Client: The target is a TetR family transcriptional regulator from Nocardioidaceae.

Target sequence: MGSGRPETTTRQRILDAAVEMTTETGWASVTMSRIAERCGVSRQTVYNDIGAKPALAKSLILRELEQFLAVVSAAFDQEDDFLPAIRQATYAVLDRAQDNKLLHAVVSATHGADTELLPYLTSHSEGLLGYATEIIHEHIERFDHGLSDHQADVAIETVVRVVLSHVMQPTKSPDETADDIAWLLSRVLA

Starting minibinder: MFKQAIIVLRRAAKFGGSGEIRDRLYRFFLNVLQTMPDEEADEFFRRFKKREEAAGDDFAEKNEQIQREVLAEFGIDYEDFVAEYQ

Backbone model:
Amino acid sequence: MGSGRPETTTRQRILDAAVEMTTETGWASVTMSRIAERCGVSRQTVYNDIGAKPALAKSLILRELEQFLAVVSAAFDQEDDFLPAIRQATYAVLDRAQDNKLLHAVVSATHGADTELLPYLTSHSEGLLGYATEIIHEHIERFDHGLSDHQADVAIETVVRVVLSHVMQPTKSPDETADDIAWLLSRVLA
Amino acid sequence: MFKQAIIVLRRAAKFGGSGEIRDRLYRFFLNVLQTMPDEEADEFFRRFKKREEAAGDDFAEKNEQIQREVLAEFGIDYEDFVAEYQ
Repeated sequence: MGSGRPETTTRQRILDAAVEMTTETGWASVTMSRIAERCGVSRQTVYNDIGAKPALAKSLILRELEQFLAVVSAAFDQEDDFLPAIRQATYAVLDRAQDNKLLHAVVSATHGADTELLPYLTSHSEGLLGYATEIIHEHIERFDHGLSDHQADVAIETVVRVVLSHVMQPTKSPDETADDIAWLLSRVLA
Repeated sequence: MFKQAIIVLRRAAKFGGSGEIRDRLYRFFLNVLQTMPDEEADEFFRRFKKREEAAGDDFAEKNEQIQREVLAEFGIDYEDFVAEYQ
């Protein structure tokens, strides 16, 4: 299978380097100069592709959102029935979150995430949540779930917020959480 | 900045019809959000919305053309843009 997708772009290499450096030495130590050195590009190239450090934080967070939403989309495409689809999407998100280096850095104060990464999430949380909710709304339209528009809004927002809570601070395995959320939603549908 | 993107995405789902078009659009929109300052992104989506509205039932066929045209209004070449973000 030849890739219709080219090799990792310079932008993607810059973002990957930033994640690695954040994991290794903390977000506070990440600079455009050090990223440029690690990637073998000029500082101007990093600036032109990304911008300053706040723009880097934004780019990292939005790339993660895109990757999580891609996992959700794939999970919904695999299932013909609504509850199995929700279960699979929940599982896939939590499974991806378990080993996500950037997310762990955001949650942990030991890597300097409290200086820019966490504030970005908190100041834009409504927009990020709204975007994710809208994508999920579009995915469920093909299912005969029986919910009114308002009921679907409430259900999706509730599930997304519960899943986000487990992404940030898991209390049980992805399988257990997905089972519990699917069970809860099954009672809503009854 | 997300408000305009959400509005456009919601409309695109209504007119696009296929999951493939929807998936490509939301990735494209996230890439716009990643690369443009918030005010520029809001304007980008406002212009995209107008063209989507004008295309109506033809949107599924015209969505890539609209992407190209609106990017060009911001001085951004489509091929460079998609190569950067895939």

Consultant: Every structure and binding outcome here is predicted, and none is measured.

Client: What do the binder substitutions Y26H and L30F do?

Consultant: Both lie in helix 2, and the old residues have no assignable contacts because the starting design cannot be placed reliably. The modelled interface improves, and this variant becomes the template, the best design so far. H26 rests against target I135 and hydrogen-bonds to E138, while F30 sits among target L65, E66, L69, Y131 and I135. The ring probably fills a largely hydrophobic patch, but neither substitution can take sole credit.

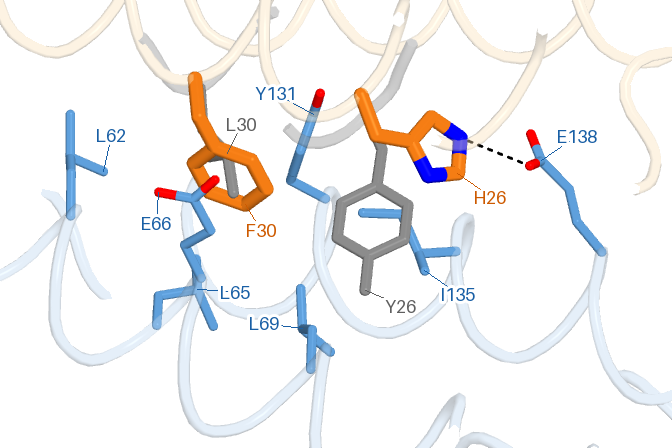
Y26H and L30F near target L65, L69, Y131, I135 and E138, with old side chains gray, new ones orange and target residues blue. In every panel, a dashed line is a polar contact in that particular model; a bond that most other predictions lack is treated as absent in the text.

Client: What about R10Y?

Consultant: R10, in helix 1, lies against target E134 and forms a salt bridge with it. Tyrosine is predicted to weaken binding greatly. No dependable pose remains, perhaps because a neutral ring cannot replace the charge pairing.

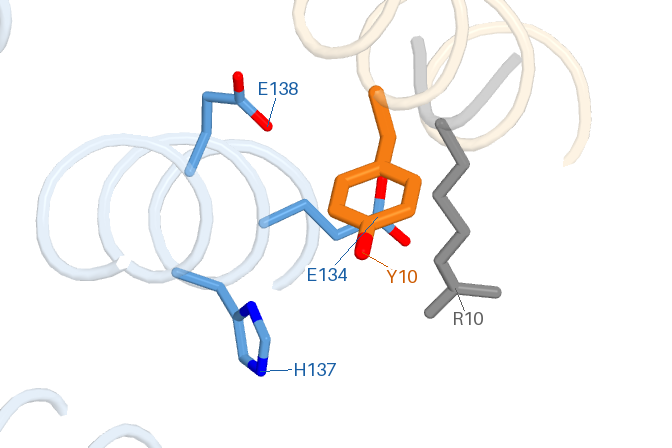
R10Y beside target E134, H137 and E138.

Client: And L33D?

Consultant: L33, in helix 2, contacts target Y131, and its backbone hydrogen-bonds to target K58. The modelled interface deteriorates sharply, leaving the binder's placement uncertain. Burying a carboxylate where leucine meets an aromatic ring is probably costly.

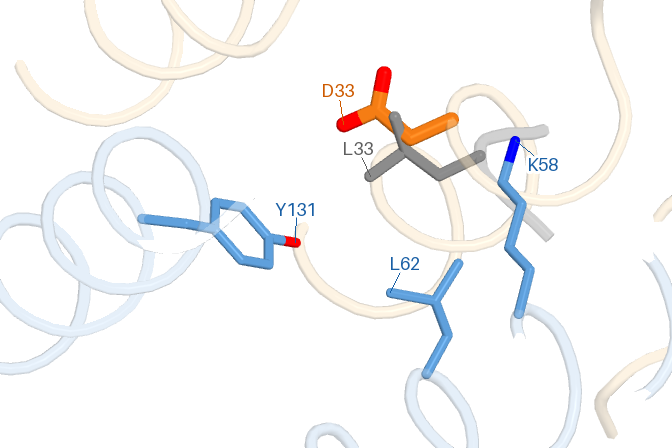
L33D with target K58, L62 and Y131.

Client: How does F2Y fare?

Consultant: F2, in helix 1, nestles among target L62, H124, G127, L128 and Y131. This step is predicted to weaken binding, and it yields no reliable pose. Tyrosine adds only a hydroxyl, which may be hard to accommodate in these close, mostly nonpolar surroundings.

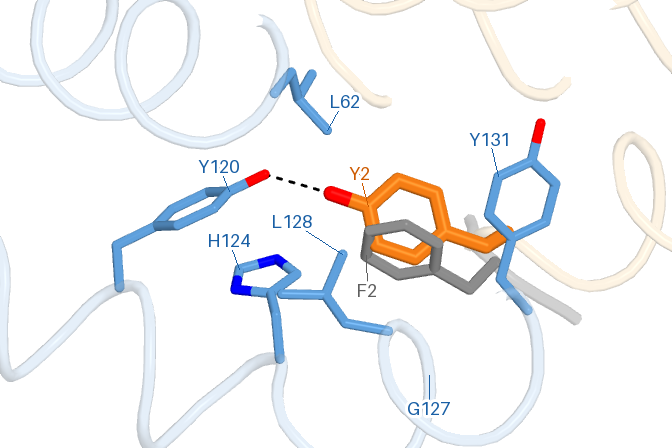
F2Y among target L62, H124, G127, L128 and Y131.

Client: What happens with Q34A?

Consultant: Q34, in helix 2, touches target L62 and makes a backbone hydrogen bond to S59. The modelled interface is essentially unchanged, so the template keeps Q34. Alanine still reaches target L62, as binder F30 now does, suggesting that the long side chain is dispensable.

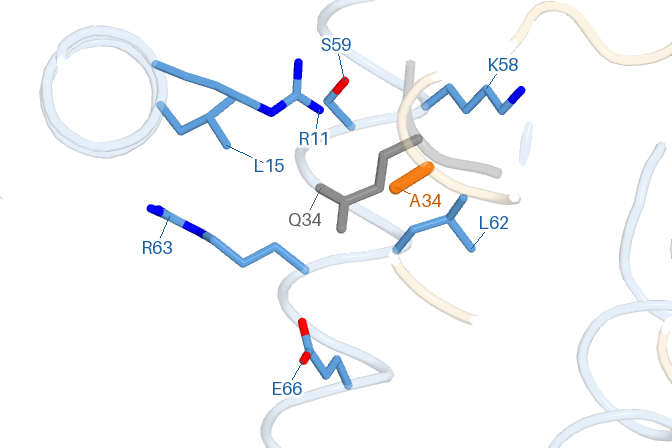
Q34A near target R11, S59, L62 and E66.

Client: And L33Y together with Q34N?

Consultant: L33 meets target K58 and Y131, while Q34 meets target S59 and L62. With this pair the modelled interface deteriorates, and new contacts cannot be assigned. Tyrosine may be too bulky, or asparagine may suit the helix poorly, but the step does not separate them.

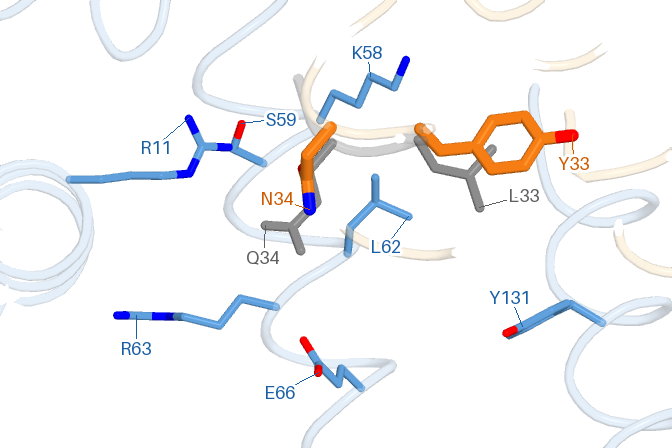
L33Y and Q34N near target K58, S59, L62 and Y131.

Client: What does L33V do?

Consultant: It replaces the same leucine that lies against target Y131 and bonds to K58. Predicted binding weakens greatly, with no trustworthy pose. Hydrophobicity alone seems insufficient: valine is shorter, and its branching next to the backbone is less favorable in a helix.

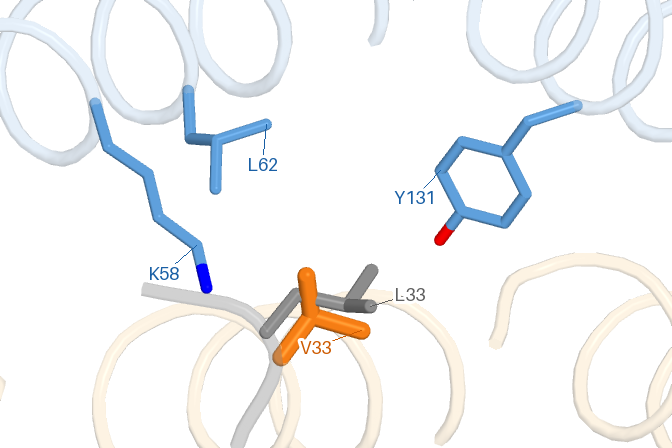
L33V with target K58, L62 and Y131.

Client: How about H26D?

Consultant: H26 touches target I135 and hydrogen-bonds to E138. The modelled interface deteriorates severely, and the binder has no settled position. Aspartate probably repels that glutamate and offers the isoleucine less surface.

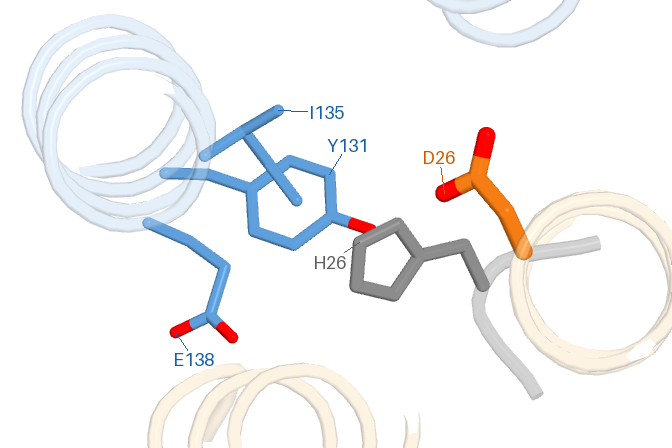
H26D near target Y131, I135 and E138.

Client: What comes of G17L?

Consultant: G17 sits in a binder loop without any lasting target contact. The substitution is predicted to strengthen binding greatly and enters the template. Leucine makes no consistent contact either, so contacts do not explain the gain. Replacing a flexible glycine might restrain the loop.

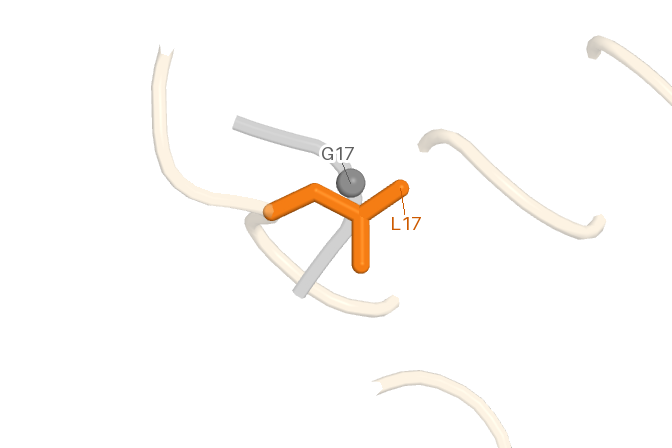
G17L, with no target residue close enough to draw.

Client: And Q34S?

Consultant: In this template, Q34 touches target L62 and R63, hydrogen-bonds to E66, and has backbone hydrogen bonds to R11 and S59. The modelled interface improves, so serine is carried forward. It keeps only the bond to target R11. Elsewhere, binder E84 gains hydrogen bonds to target T9 and Q12 and leaves the like-charged D49, so the benefit may be indirect.

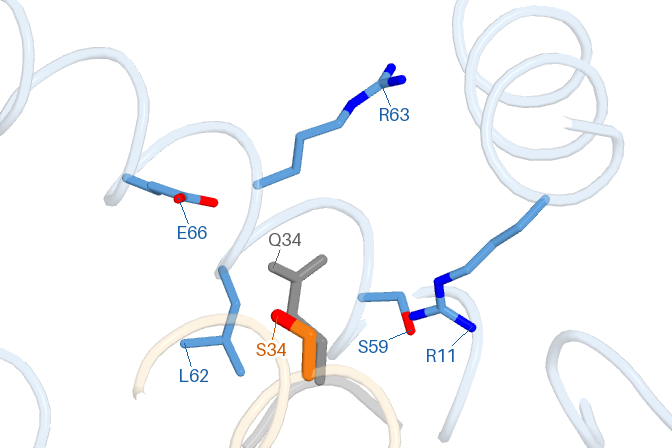
Q34S near target R11, S59, L62, R63 and E66.

Client: What about F2W with F30A?

Consultant: F2 contacts target L62, H124, G127, L128 and Y131, and F30 covers target L65, E66, L69 and Y131. Together the substitutions are predicted to weaken binding. W2 keeps similar neighbors and hydrogen-bonds to target H124, whereas A30 reaches only E66. Losing the ring at position 30 is a plausible cause, though tryptophan may contribute.

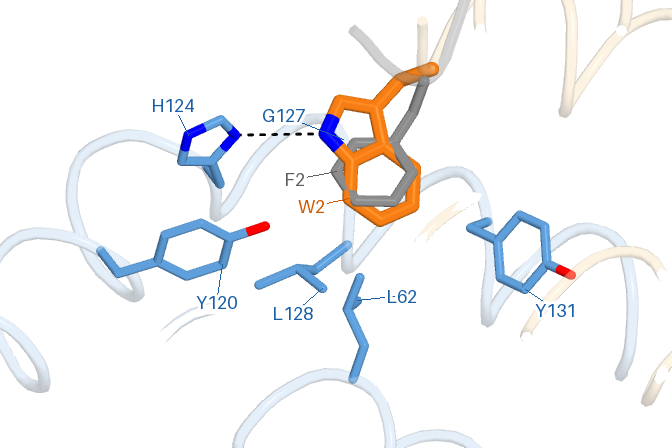
F2W among target L62, H124, G127, L128 and Y131.

Client: How does Q86M turn out?

Consultant: Q86, at the binder's C-terminus, only grazes target R5. The modelled interface deteriorates. Methionine finds no steady partner, binder S34 and T35 lose target R11, and binder E84 gives up its hydrogen bond to target T9 and approaches D49. These shifts may account for the decline.

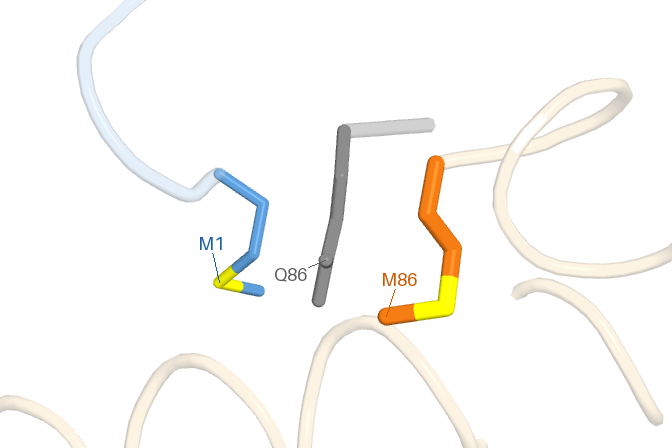
Q86M near target M1, with the old binder laid onto the new pose.

Client: And R22T?

Consultant: R22, in helix 2, forms a salt bridge with target D77, lies against E138 and H139, and hydrogen-bonds to H139. Threonine is predicted to weaken binding substantially. It hydrogen-bonds to target E138, but the salt bridge is gone, suggesting that arginine's reach and charge matter.

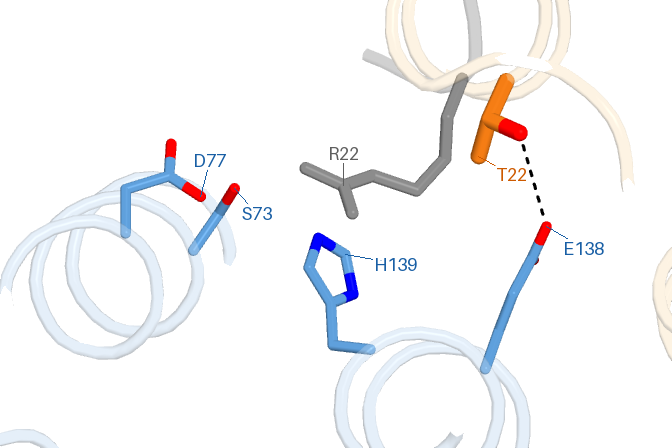
R22T near target S73, D77, E138 and H139.

Client: What do F30D and S34F do together?

Consultant: F30 covers target L65, E66, L69 and Y131, and S34 has a backbone hydrogen bond to target R11. The modelled interface deteriorates sharply, and no credible pose emerges. Aspartate probably fits badly among leucines and a glutamate, while phenylalanine could crowd position 34. Either might be responsible.

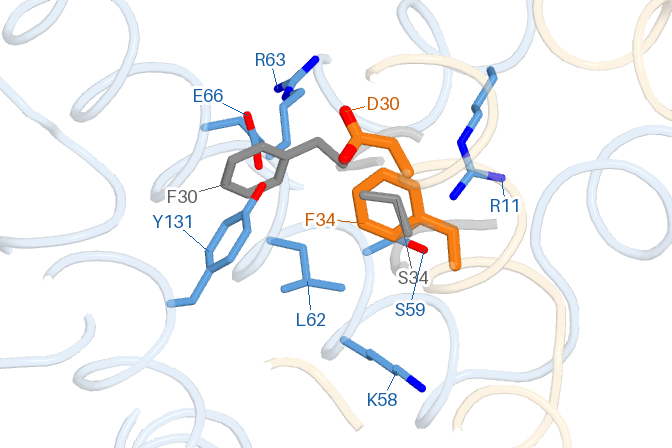
F30D and S34F near target R11, L62, E66 and Y131.

Client: What about S34A?

Consultant: Serine's contact is that backbone bond to target R11. Predicted binding stays about level, and the template retains S34. Alanine keeps the bond, adds another to target S59 and touches L62, so extra contacts need not mean a better design.

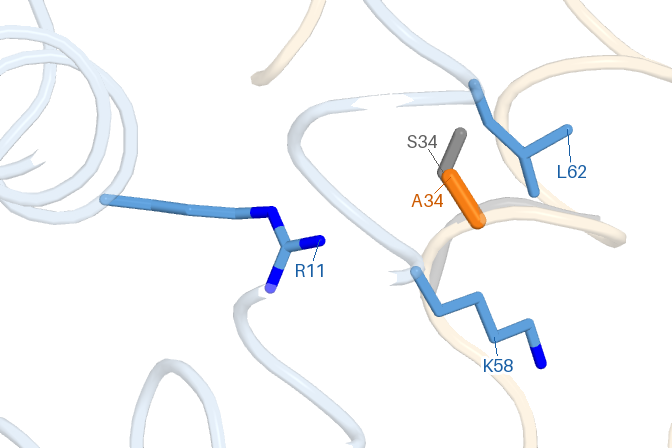
S34A near target R11, K58 and L62.

Client: And G19P?

Consultant: G19, early in helix 2, has no persistent target contact. The modelled interface improves greatly, and proline joins the template. It merely brushes target D77, but binder R27 gains a salt bridge with target E66, and binder Y85 a backbone hydrogen bond to target Q12. Hydrogen bonds to target T9, R11 and H139 are lost. Proline may stiffen the start of the helix, since the contacts alone give no clear explanation.

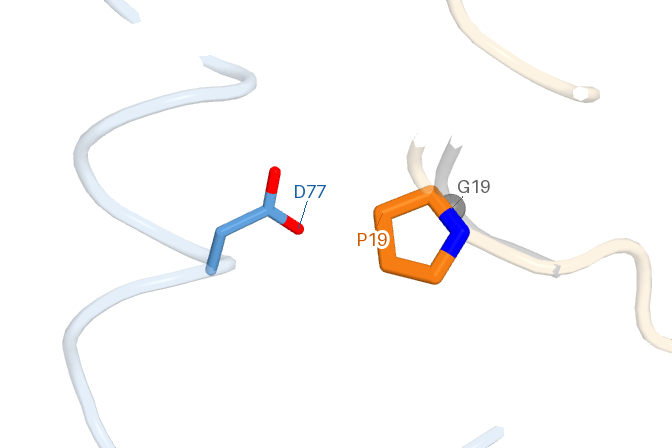
G19P beside target D77.

Client: Which design is best overall?

Consultant: The one carrying G17L, G19P, Y26H, L30F and Q34S, which is predicted to bind far better than the start.

Its sequence: MFKQAIIVLRRAAKFGLSPEIRDRLHRFFFNVLSTMPDEEADEFFRRFKKREEAAGDDFAEKNEQIQREVLAEFGIDYEDFVAEYQ

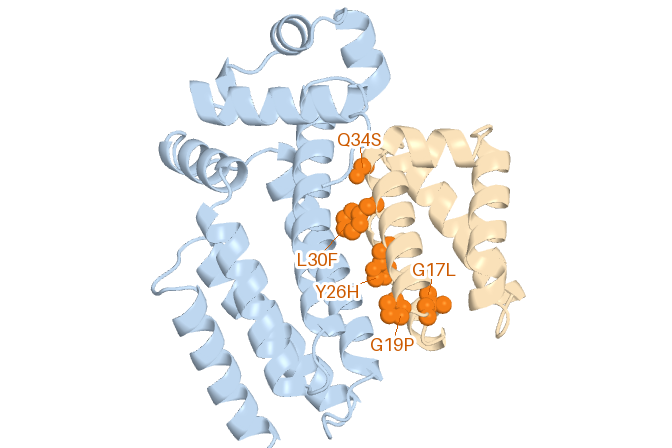
The whole final complex, with the target pale blue, the binder pale orange and side chains that differ from the start as orange spheres.

Client: What does this target want from a binder?

Consultant: The predictions favor a hydrophobic center, with binder F2, F30 and L33 gathered around target Y131 and nearby leucines. Beside it, they favor binder arginines at 10 and 22 to pair with target E134 and D77, and histidine at 26 to hydrogen-bond to target E138. Binder position 34 does well with a small serine or alanine, and leucine at 17 and proline at 19 are preferred to glycine despite little direct contact.

They disfavor aspartate at binder positions 26 and 33, and probably 30, along with tyrosine at 2 or 10, threonine at 22, valine at 33 and methionine at 86. In the hydrophobic center, even a modest change of shape or polarity is predicted to weaken binding.